User: What chemical problem does this site on the archaeal transcription factor Pcc1 pose for a nanobody?

Target: MIRATLRLGTRNARVSRPVVQAVEPDNEAPGLRINGRATSRNVTFRILFDGKIETFISTLDDLIQCLQAAEGTLNSVSEEHKR

Starting nanobody: QVQLQESGGGLVQPGGSLRLSCAASGTPFGDYSPGWYRQAPGKERELVASILSDGGIIYAESVEGRFTISRDNVKNTLYLQMNSLKPEDTAMYYCRDREYSSWGQGTQVTVSS

Predicted starting complex, target first:
């Protein structure tokens, strides 16, 4: 059983809550539990994974990409597209 | 390609502190989630800490509140400040850039009285 905590700093609860919701589908993967909490300044995820480290690393890569995409989307909505 | 060199390990008493460094060369630590991992004798390798490109931070539950991951983009170096060290923190510590599946040689941390 692998146990980890992810903390992501956010400006406010209006950013924190959508970030928690963006990873909600990952809570349903076999052997994976992710519990998120949003506060006014950050998001905390507790991650429990029943599996091998190689699978955990792959799952963590996907989770991090999901979190980065969710946070990037929120920032892009608040600013003009500059790409 | 990136080359990673870990350093800063050593022998320390319980309750002590160490600061690990991982210098990247060739390609800098960039927008990808660099991190620290460890492997104790007889145990599987586990995540210790990682930084997301947006500044979010992941810690293993066993080290939360005691270890701090950080980076210096000028020196292209990843750090792990380890405080309140316990015997169960004894392990080989590895730095990883998430773009590569390769691991460095590691730096040994031994916490013993």
């Amino acid at each position: 059983m692998i146990r980890a905590t992810l903390r992501l700093g956010t400006r406010n609860a209006r950013v924190s809550r959508p970030v928690v919701q963006a990873v909600e589908p990952d809570n349903e993967a076999p052997g994976l539990r992710i519990n998120g909490r949003a506060t006014s300044r950050n998001v905390t995820f507790r991650i429990l994974f029943d599996g091998k480290i190689e699978t955990f690393i792959s799952t963590l890569d996907d989770l991090i990409q999901c979190l980065q995409a969710a946070e990037g989307t929120l920032n892009s909505v608040s600013e003009e597209h500059k790409r | 390609q990136v080359q990673l060199q870990e350093s800063g390990g050593g022998l320390v008493q319980p309750g002590g502190s160490l600061r690990l460094s991982c210098a990247a060369s060739g390609t800098p630590f960039g927008d990808y989630s660099p991190g620290w991992y460890r492997q104790a004798p007889g145990k599987e390798r586990e995540l210790v800490a990682s930084i997301l490109s947006d500044g979010g931070i992941i810690y293993a539950e066993s080290v939360e509140g005691r270890f701090t991951i950080s980076r210096d983009n000028v020196k292209n170096t990843l750090y792990l400040q380890m405080n309140s060290l316990k015997p169960e923190d004894t392990a080989m510590y590895y730095c990883r850039d998430r773009e590569y599946s390769s691991w460095g040689q590691g730096t040994q941390v031994t916490v013993s009285s």

Expert: It combines an exposed strand edge, which needs backbone hydrogen bonds, with a greasy surface bordered by charges. Target R3, T5 and R7 line the strand, while L6 and the helix residues F56, I57, L60 and I64 supply the hydrophobic surface, near polar D61 and Q68. Numbering is sequential along each chain, with no antibody scheme. All structures and binding changes here are computed, not observed.

User: Binder I57 pairs its backbone with target R7, and binder R98 meets target I64 and forms a salt bridge to D61. Tell me whether I57->E + R98->H affects binding.

Expert: It doesn't appear to in the prediction, so the start remains the running best. E57 only grazes the target strand and H98 has no steady partner. The contacts don't explain why these losses cost so little.

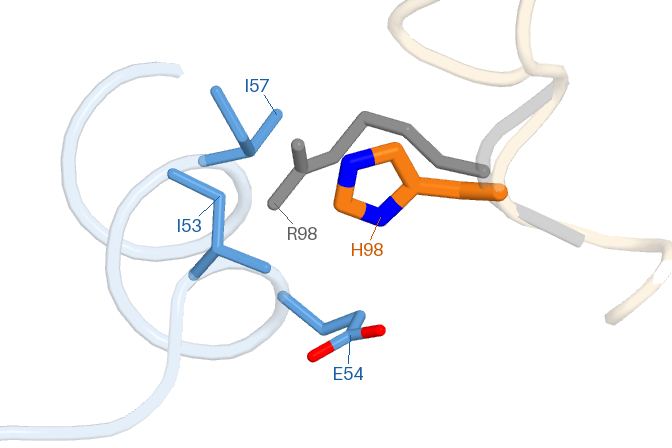
R98->H near target I53, E54 and I57, with the old binder overlaid on the new pose (in close-ups, old side chains are gray, new ones orange and target residues blue). Here and below, any dashes link polar atoms that lie close in one sampled model; a bond that most other predictions lack is treated as absent in the text.

User: Binder L52 rests on target L6 and I64, and binder S53 hydrogen-bonds to target Q68. Does L52->Y + S53->E do anything to binding at all?

Expert: Yes, it weakens predicted binding, and the variant is dropped. No reliable pose emerges. A hydroxyl and a charge may be awkward beside this greasy patch.

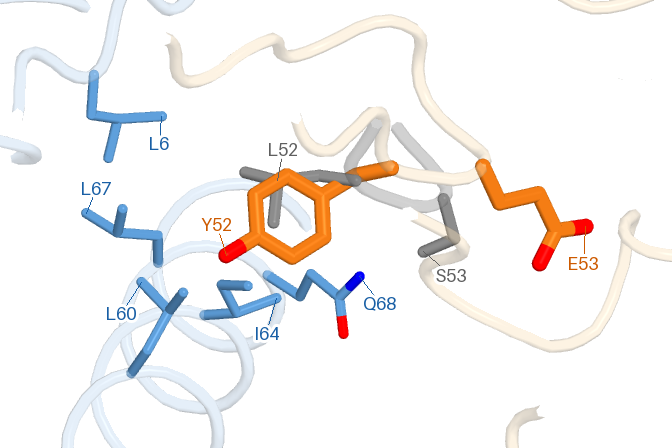
L52->Y + S53->E on the earlier pose, near target L6, I64 and Q68.

User: What verdict would you give L52->F + R98->W, replacing the leucine on target L6 and the arginine at target D61?

Expert: Unfavourable; computed binding goes down, so the start stays. The placement is uncertain. Two larger rings might crowd the helix, but neither can be blamed alone.

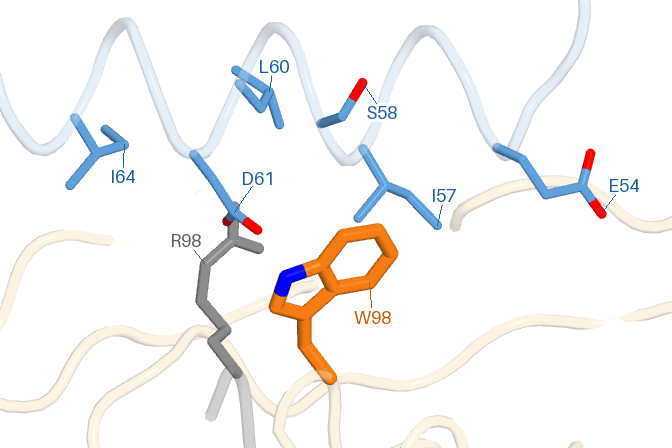
R98->W near target I57, D61 and I64.

User: Binder Y59 pairs its backbone with target T5. Will changing it along with those two positions, in L52->D + Y59->W + R98->L, let the binder engage more strongly?

Expert: No, less strongly by prediction, and the start stays again. There is no dependable pose, though burying aspartate against target L6 and I64 would plausibly be costly.

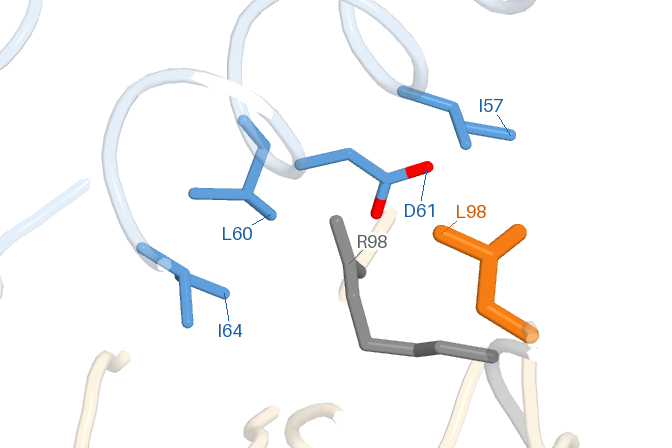
R98->L on the earlier pose, near target I57, D61 and I64.

User: Binder S33 just brushes target I64 and Q68, while binder L52 lies on target L6 and I64. Tell me whether S33->T + L52->F affects binding.

Expert: It seems to: predicted binding improves, making this the running best. T33 hydrogen-bonds to target D61, and F52 covers L6 and I64 with a broader hydrophobic face. Either could help. Evidently F52 can fit, which casts suspicion on its earlier companion, W98.

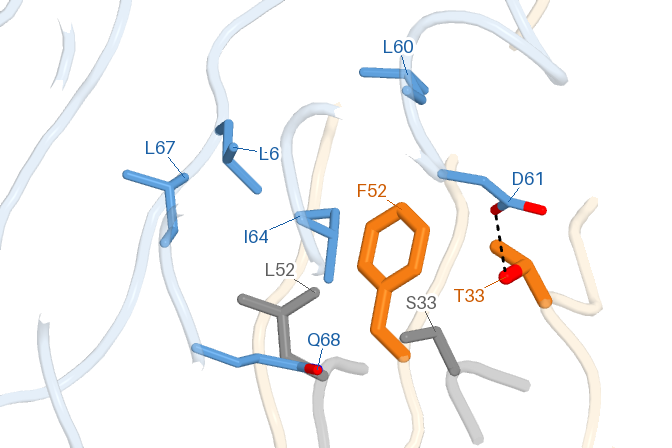
S33->T + L52->F near target L6, D61 and I64.

User: Binder D54 touches target Q68, close to the like charge of E71, and binder I58 nestles against target A4, L6 and L60. Does D54->E + I58->G do anything?

Expert: Yes, it sharply weakens modelled binding and is discarded. No trustworthy pose results. Glycine probably leaves a cavity and loosens the binder's strand, while glutamate keeps the unwelcome charge.

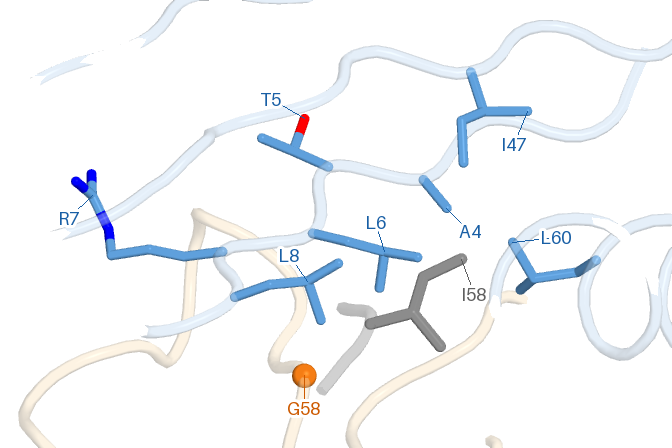
I58->G near target A4, L6 and L60.

User: Binder F52 covers target L6 and I64, binder I57 pairs with target R7, and binder R96 skims target E54 and I57. What verdict for F52->W + I57->V + R96->S?

Expert: Neutral; predicted binding is flat and the running best stands. W52 additionally reaches target L8, V57 keeps the backbone bond, and S96 has no lasting contact. Contacts with target A4, F56 and Q68 disappear elsewhere, perhaps offsetting the larger ring.

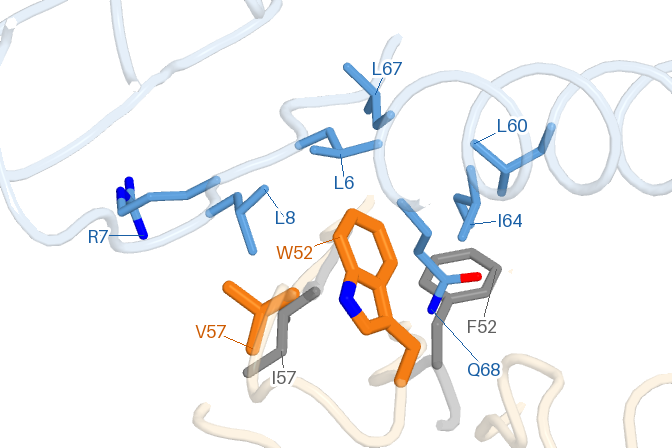
F52->W + I57->V near target L6, R7, L8 and I64.

User: Binder T33 bonds to target D61, and binder Y59 to the backbone of target T5. Will T33->I + Y59->F give a stronger hold?

Expert: No, about as strong in the model, so neither is kept. I33 loses the hydrogen bond and merely grazes target Q68. F59 keeps the backbone pairing and leans on target T5 and R7, but binder E64 loses its links to both. Gains and losses may cancel.

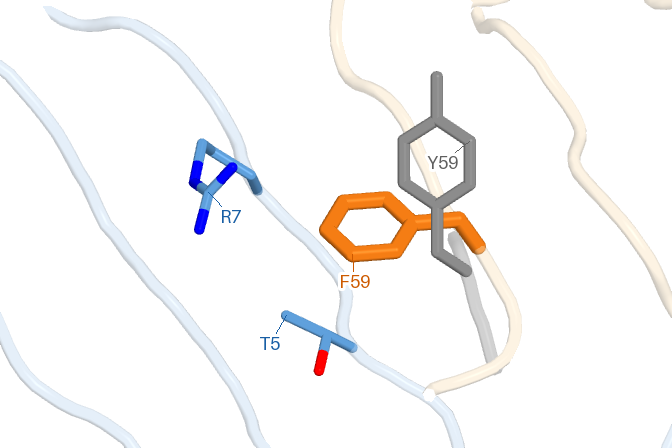
Y59->F near target T5 and R7.

User: With binder F52 on target L6 and I64, and binder D54 by target Q68 and E71, tell me whether F52->M + D54->A affects binding.

Expert: It doesn't appear to, by prediction, and the running best holds. M52 shifts to target L60, D61 and I64, and A54 touches target I64. Removing the acid may relieve repulsion, but binder R98 loses its salt bridge and binder Y37 leaves target I57.

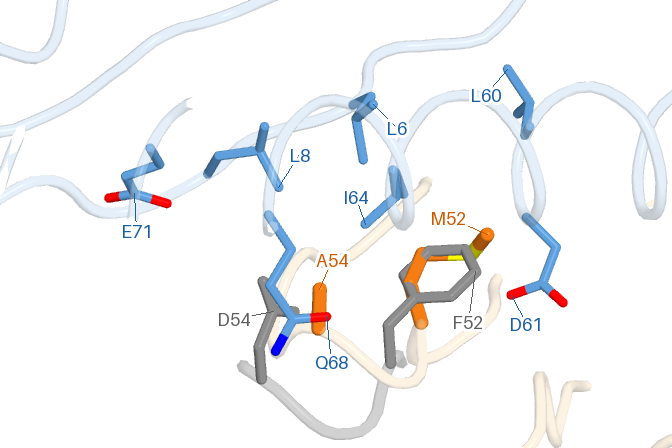
F52->M + D54->A near target L60, D61, I64 and E71.

User: Binder D54 is still near target Q68 and E71, binder I58 meets target A4, L6 and L60, and binder S101 has no steady partner. Does D54->G + I58->L + S101->K do anything?

Expert: Yes, it strengthens predicted binding and becomes the running best. G54 sheds the charge and hydrogen-bonds to target Q68 through its backbone. L58 keeps the old contacts and adds target F56, suggesting a better fit between strand and helix. K101 stays unengaged, and binder Y37 leaves target I57. No swap earns sole credit.

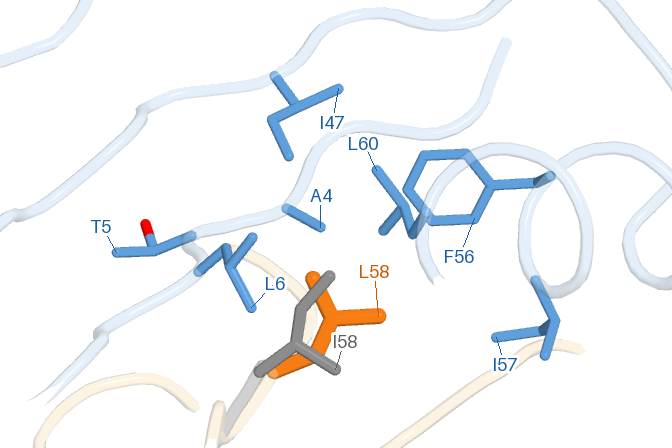
I58->L near target A4, L6, F56 and L60.

User: Binder G54 bonds to target Q68, binder Y59 to target T5, and binder R98 now meets target S58 as well as D61. Your verdict on G54->H + Y59->M + R98->Y?

Expert: Unfavourable; computed binding falls, and the variant is set aside. M59 preserves the strand pairing, but H54 only brushes target Q68 and E71, and Y98 trades the salt bridge for target I57. Losing both polar links may contribute.

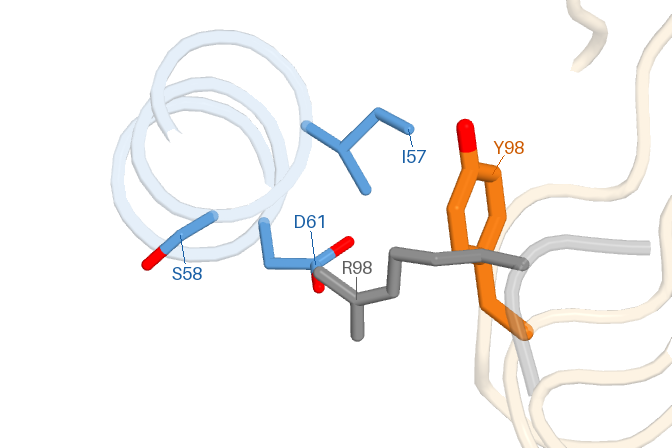
R98->Y near target I57, S58 and D61.

User: Binder F52 now spans target L6, I57, L60, D61 and I64. Binder L58 meets target A4, L6, F56 and L60, beside Y59's bond to target T5. Will F52->W + L58->W + Y59->H engage more strongly?

Expert: No, far less strongly by prediction, so it is dropped. No convincing pose forms. W52 was tolerated earlier, so overfilling at 58 is a reasonable suspect, though H59 or the two tryptophans together could matter.

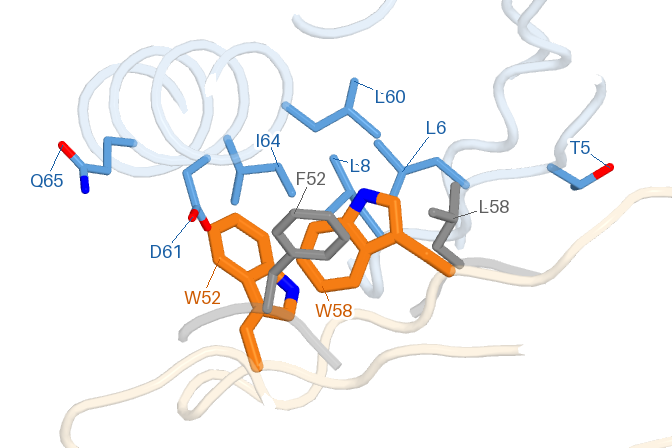
F52->W + L58->W on the earlier pose, near target L6, L60 and I64.

User: Binder G55 lightly touches target R7, beside G54 at target Q68, while binder L58 sits between strand and helix. Tell me whether G54->L + G55->K + L58->Y affects binding.

Expert: It seems to: modelled binding weakens greatly, and the running best stays. The pose is unresolved. Replacing both glycines could strain the turn, and tyrosine may be too bulky and polar for the pocket.

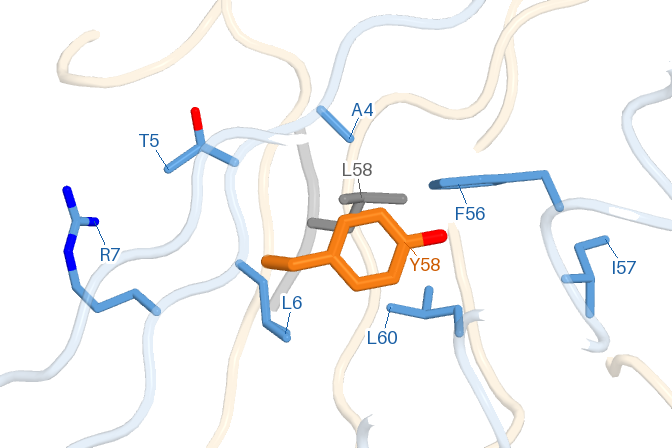
L58->Y near target A4, L6, F56 and L60.

User: Does I57->T + L58->F do anything, given binder I57's backbone bond to target R7 and binder L58's place in that pocket?

Expert: Yes, it weakens predicted binding severely and is not kept. Again there is no credible pose. Other variants tolerated glutamate and valine at 57, so the likelier problem is the rigid ring at 58, even without a hydroxyl.

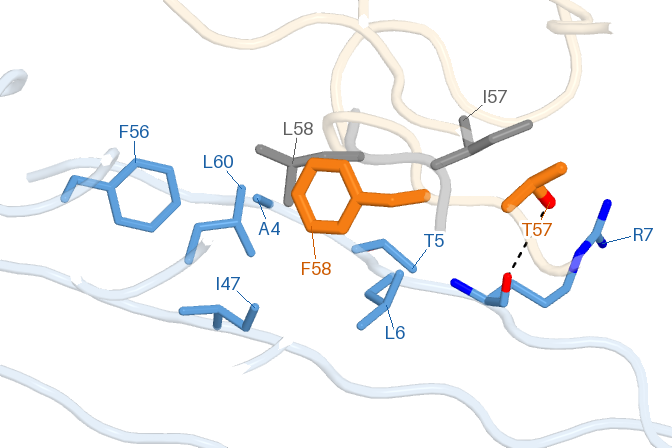
I57->T + L58->F near target L6, R7, F56 and L60.

User: Binder P28 has no steady target contact, and binder R98 touches target S58 and bridges to D61. What verdict for P28->T + R98->H?

Expert: Favourable; predicted binding goes up, giving a new running best. H98 rests against target I57, giving up the salt bridge, while T28 remains unengaged. Histidine may suit that surface, or threonine may alter the first binding loop. H98 came with no gain earlier, so the cause is unsettled.

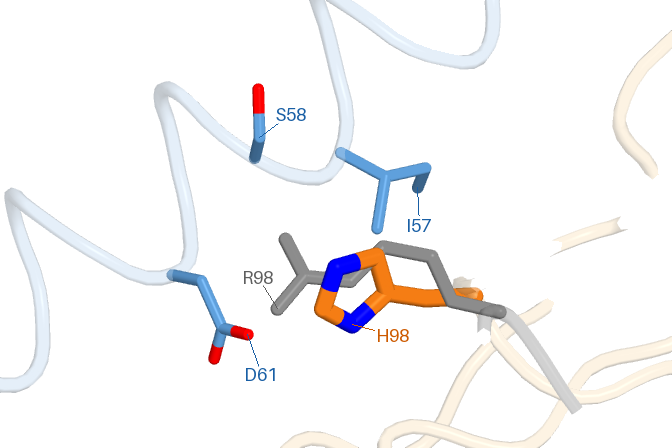
R98->H near target I57, S58 and D61.

User: Binder F52 spans the hydrophobic patch, binder G55 grazes target R7 and Q68, and binder I57 pairs with target R7. Will F52->Y + G55->R + I57->L engage more strongly?

Expert: No, less strongly in the model, so the running best stands. R55 gains a salt bridge to target E71 and L57 keeps the backbone bond, but Y52 retains only target L60 and I64. Binder H98 moves to target D61, while binder Y37 and R96 pick up target I57. The narrower coverage at 52 may outweigh these additions.

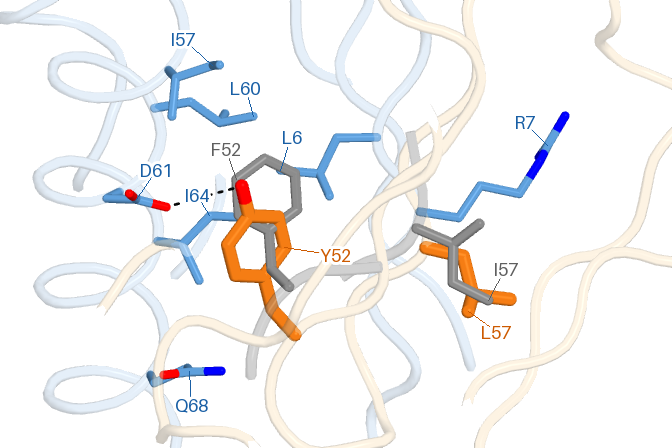
F52->Y + I57->L near target L6, R7, L60 and I64.

User: Binder T33 bonds to target D61, and binder L58 reaches target A4, L6, F56 and L60. Tell me whether T33->W + L58->M affects binding.

Expert: It seems to: computed binding weakens, and both are dropped. W33 exchanges the hydrogen bond for contact with target I64, and M58 loses target F56. Binder F52 slides from target L6, I57 and L60 toward L8 and Q68, though binder Y37 regains target I57. The tryptophan may be displacing F52.

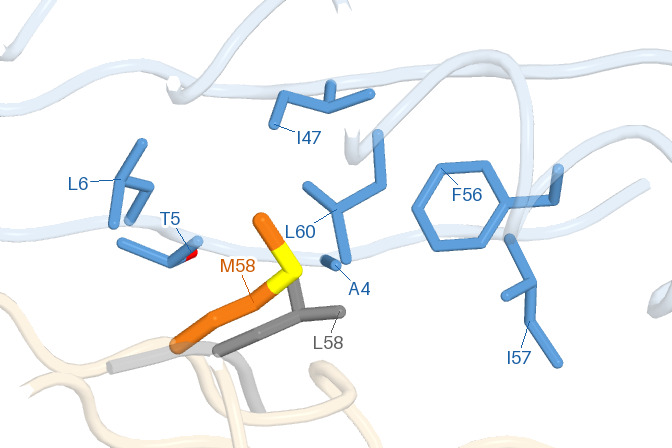
L58->M near target A4, L6, F56 and L60.

User: With binder L58 in its pocket and binder Y59 paired to target T5, does L58->R + Y59->R do anything?

Expert: Yes, it greatly weakens predicted binding and is discarded. No reliable pose is found. R58 would presumably bury a charge, and R59 would approach the positive target R7.

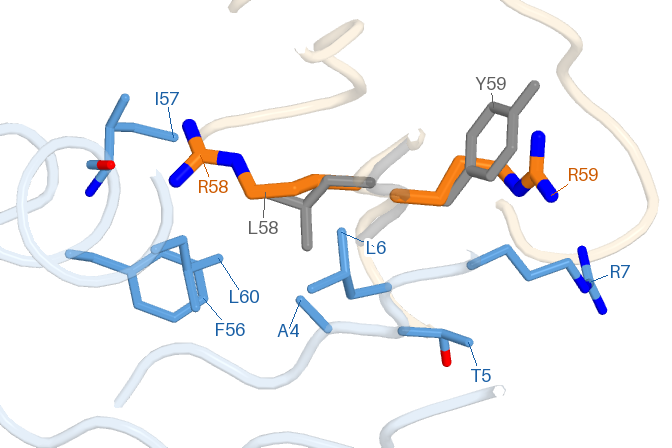
L58->R + Y59->R on the earlier pose, near target L6, R7 and L60.

User: Which design is best overall?

Expert: The one carrying P28->T + S33->T + L52->F + D54->G + I58->L + R98->H + S101->K. It is predicted to bind far better than the start, with moderate confidence in the interface.

Final nanobody: QVQLQESGGGLVQPGGSLRLSCAASGTTFGDYTPGWYRQAPGKERELVASIFSGGGILYAESVEGRFTISRDNVKNTLYLQMNSLKPEDTAMYYCRDHEYKSWGQGTQVTVSS

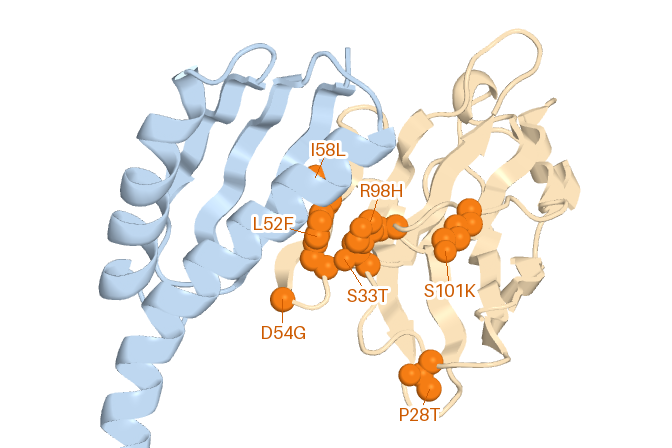
The final complex, with the target pale blue, the binder pale orange and the changed side chains as orange spheres.

User: What does this target want from a binder?

Expert: The predictions favour a paired strand beside a closely fitted hydrophobic core. Binder positions 57, 59 and 61 make backbone bonds to target R7, T5 and R3, with some side-chain freedom at 57 and 59. Binder E61 also bridges to target R46, and binder E64 bonds to target T5.

In the core, they favour a branched aliphatic residue at binder 58, with leucine reaching target A4, L6, F56 and L60, and a broad hydrophobe such as phenylalanine at binder 52. Binder Y37 and L47 cover target I53 and F56. Around the rim, the best design has threonine at 33 for target D61, glycine at 54 for target Q68 and histidine at 98 against target I57; a salt bridge from 98 appears dispensable.

They disfavour rings, glycine or arginine at 58, tyrosine or aspartate at 52, and bulky residues at 33, 54 or 55. Since swaps always came in groups, each preference remains an inference.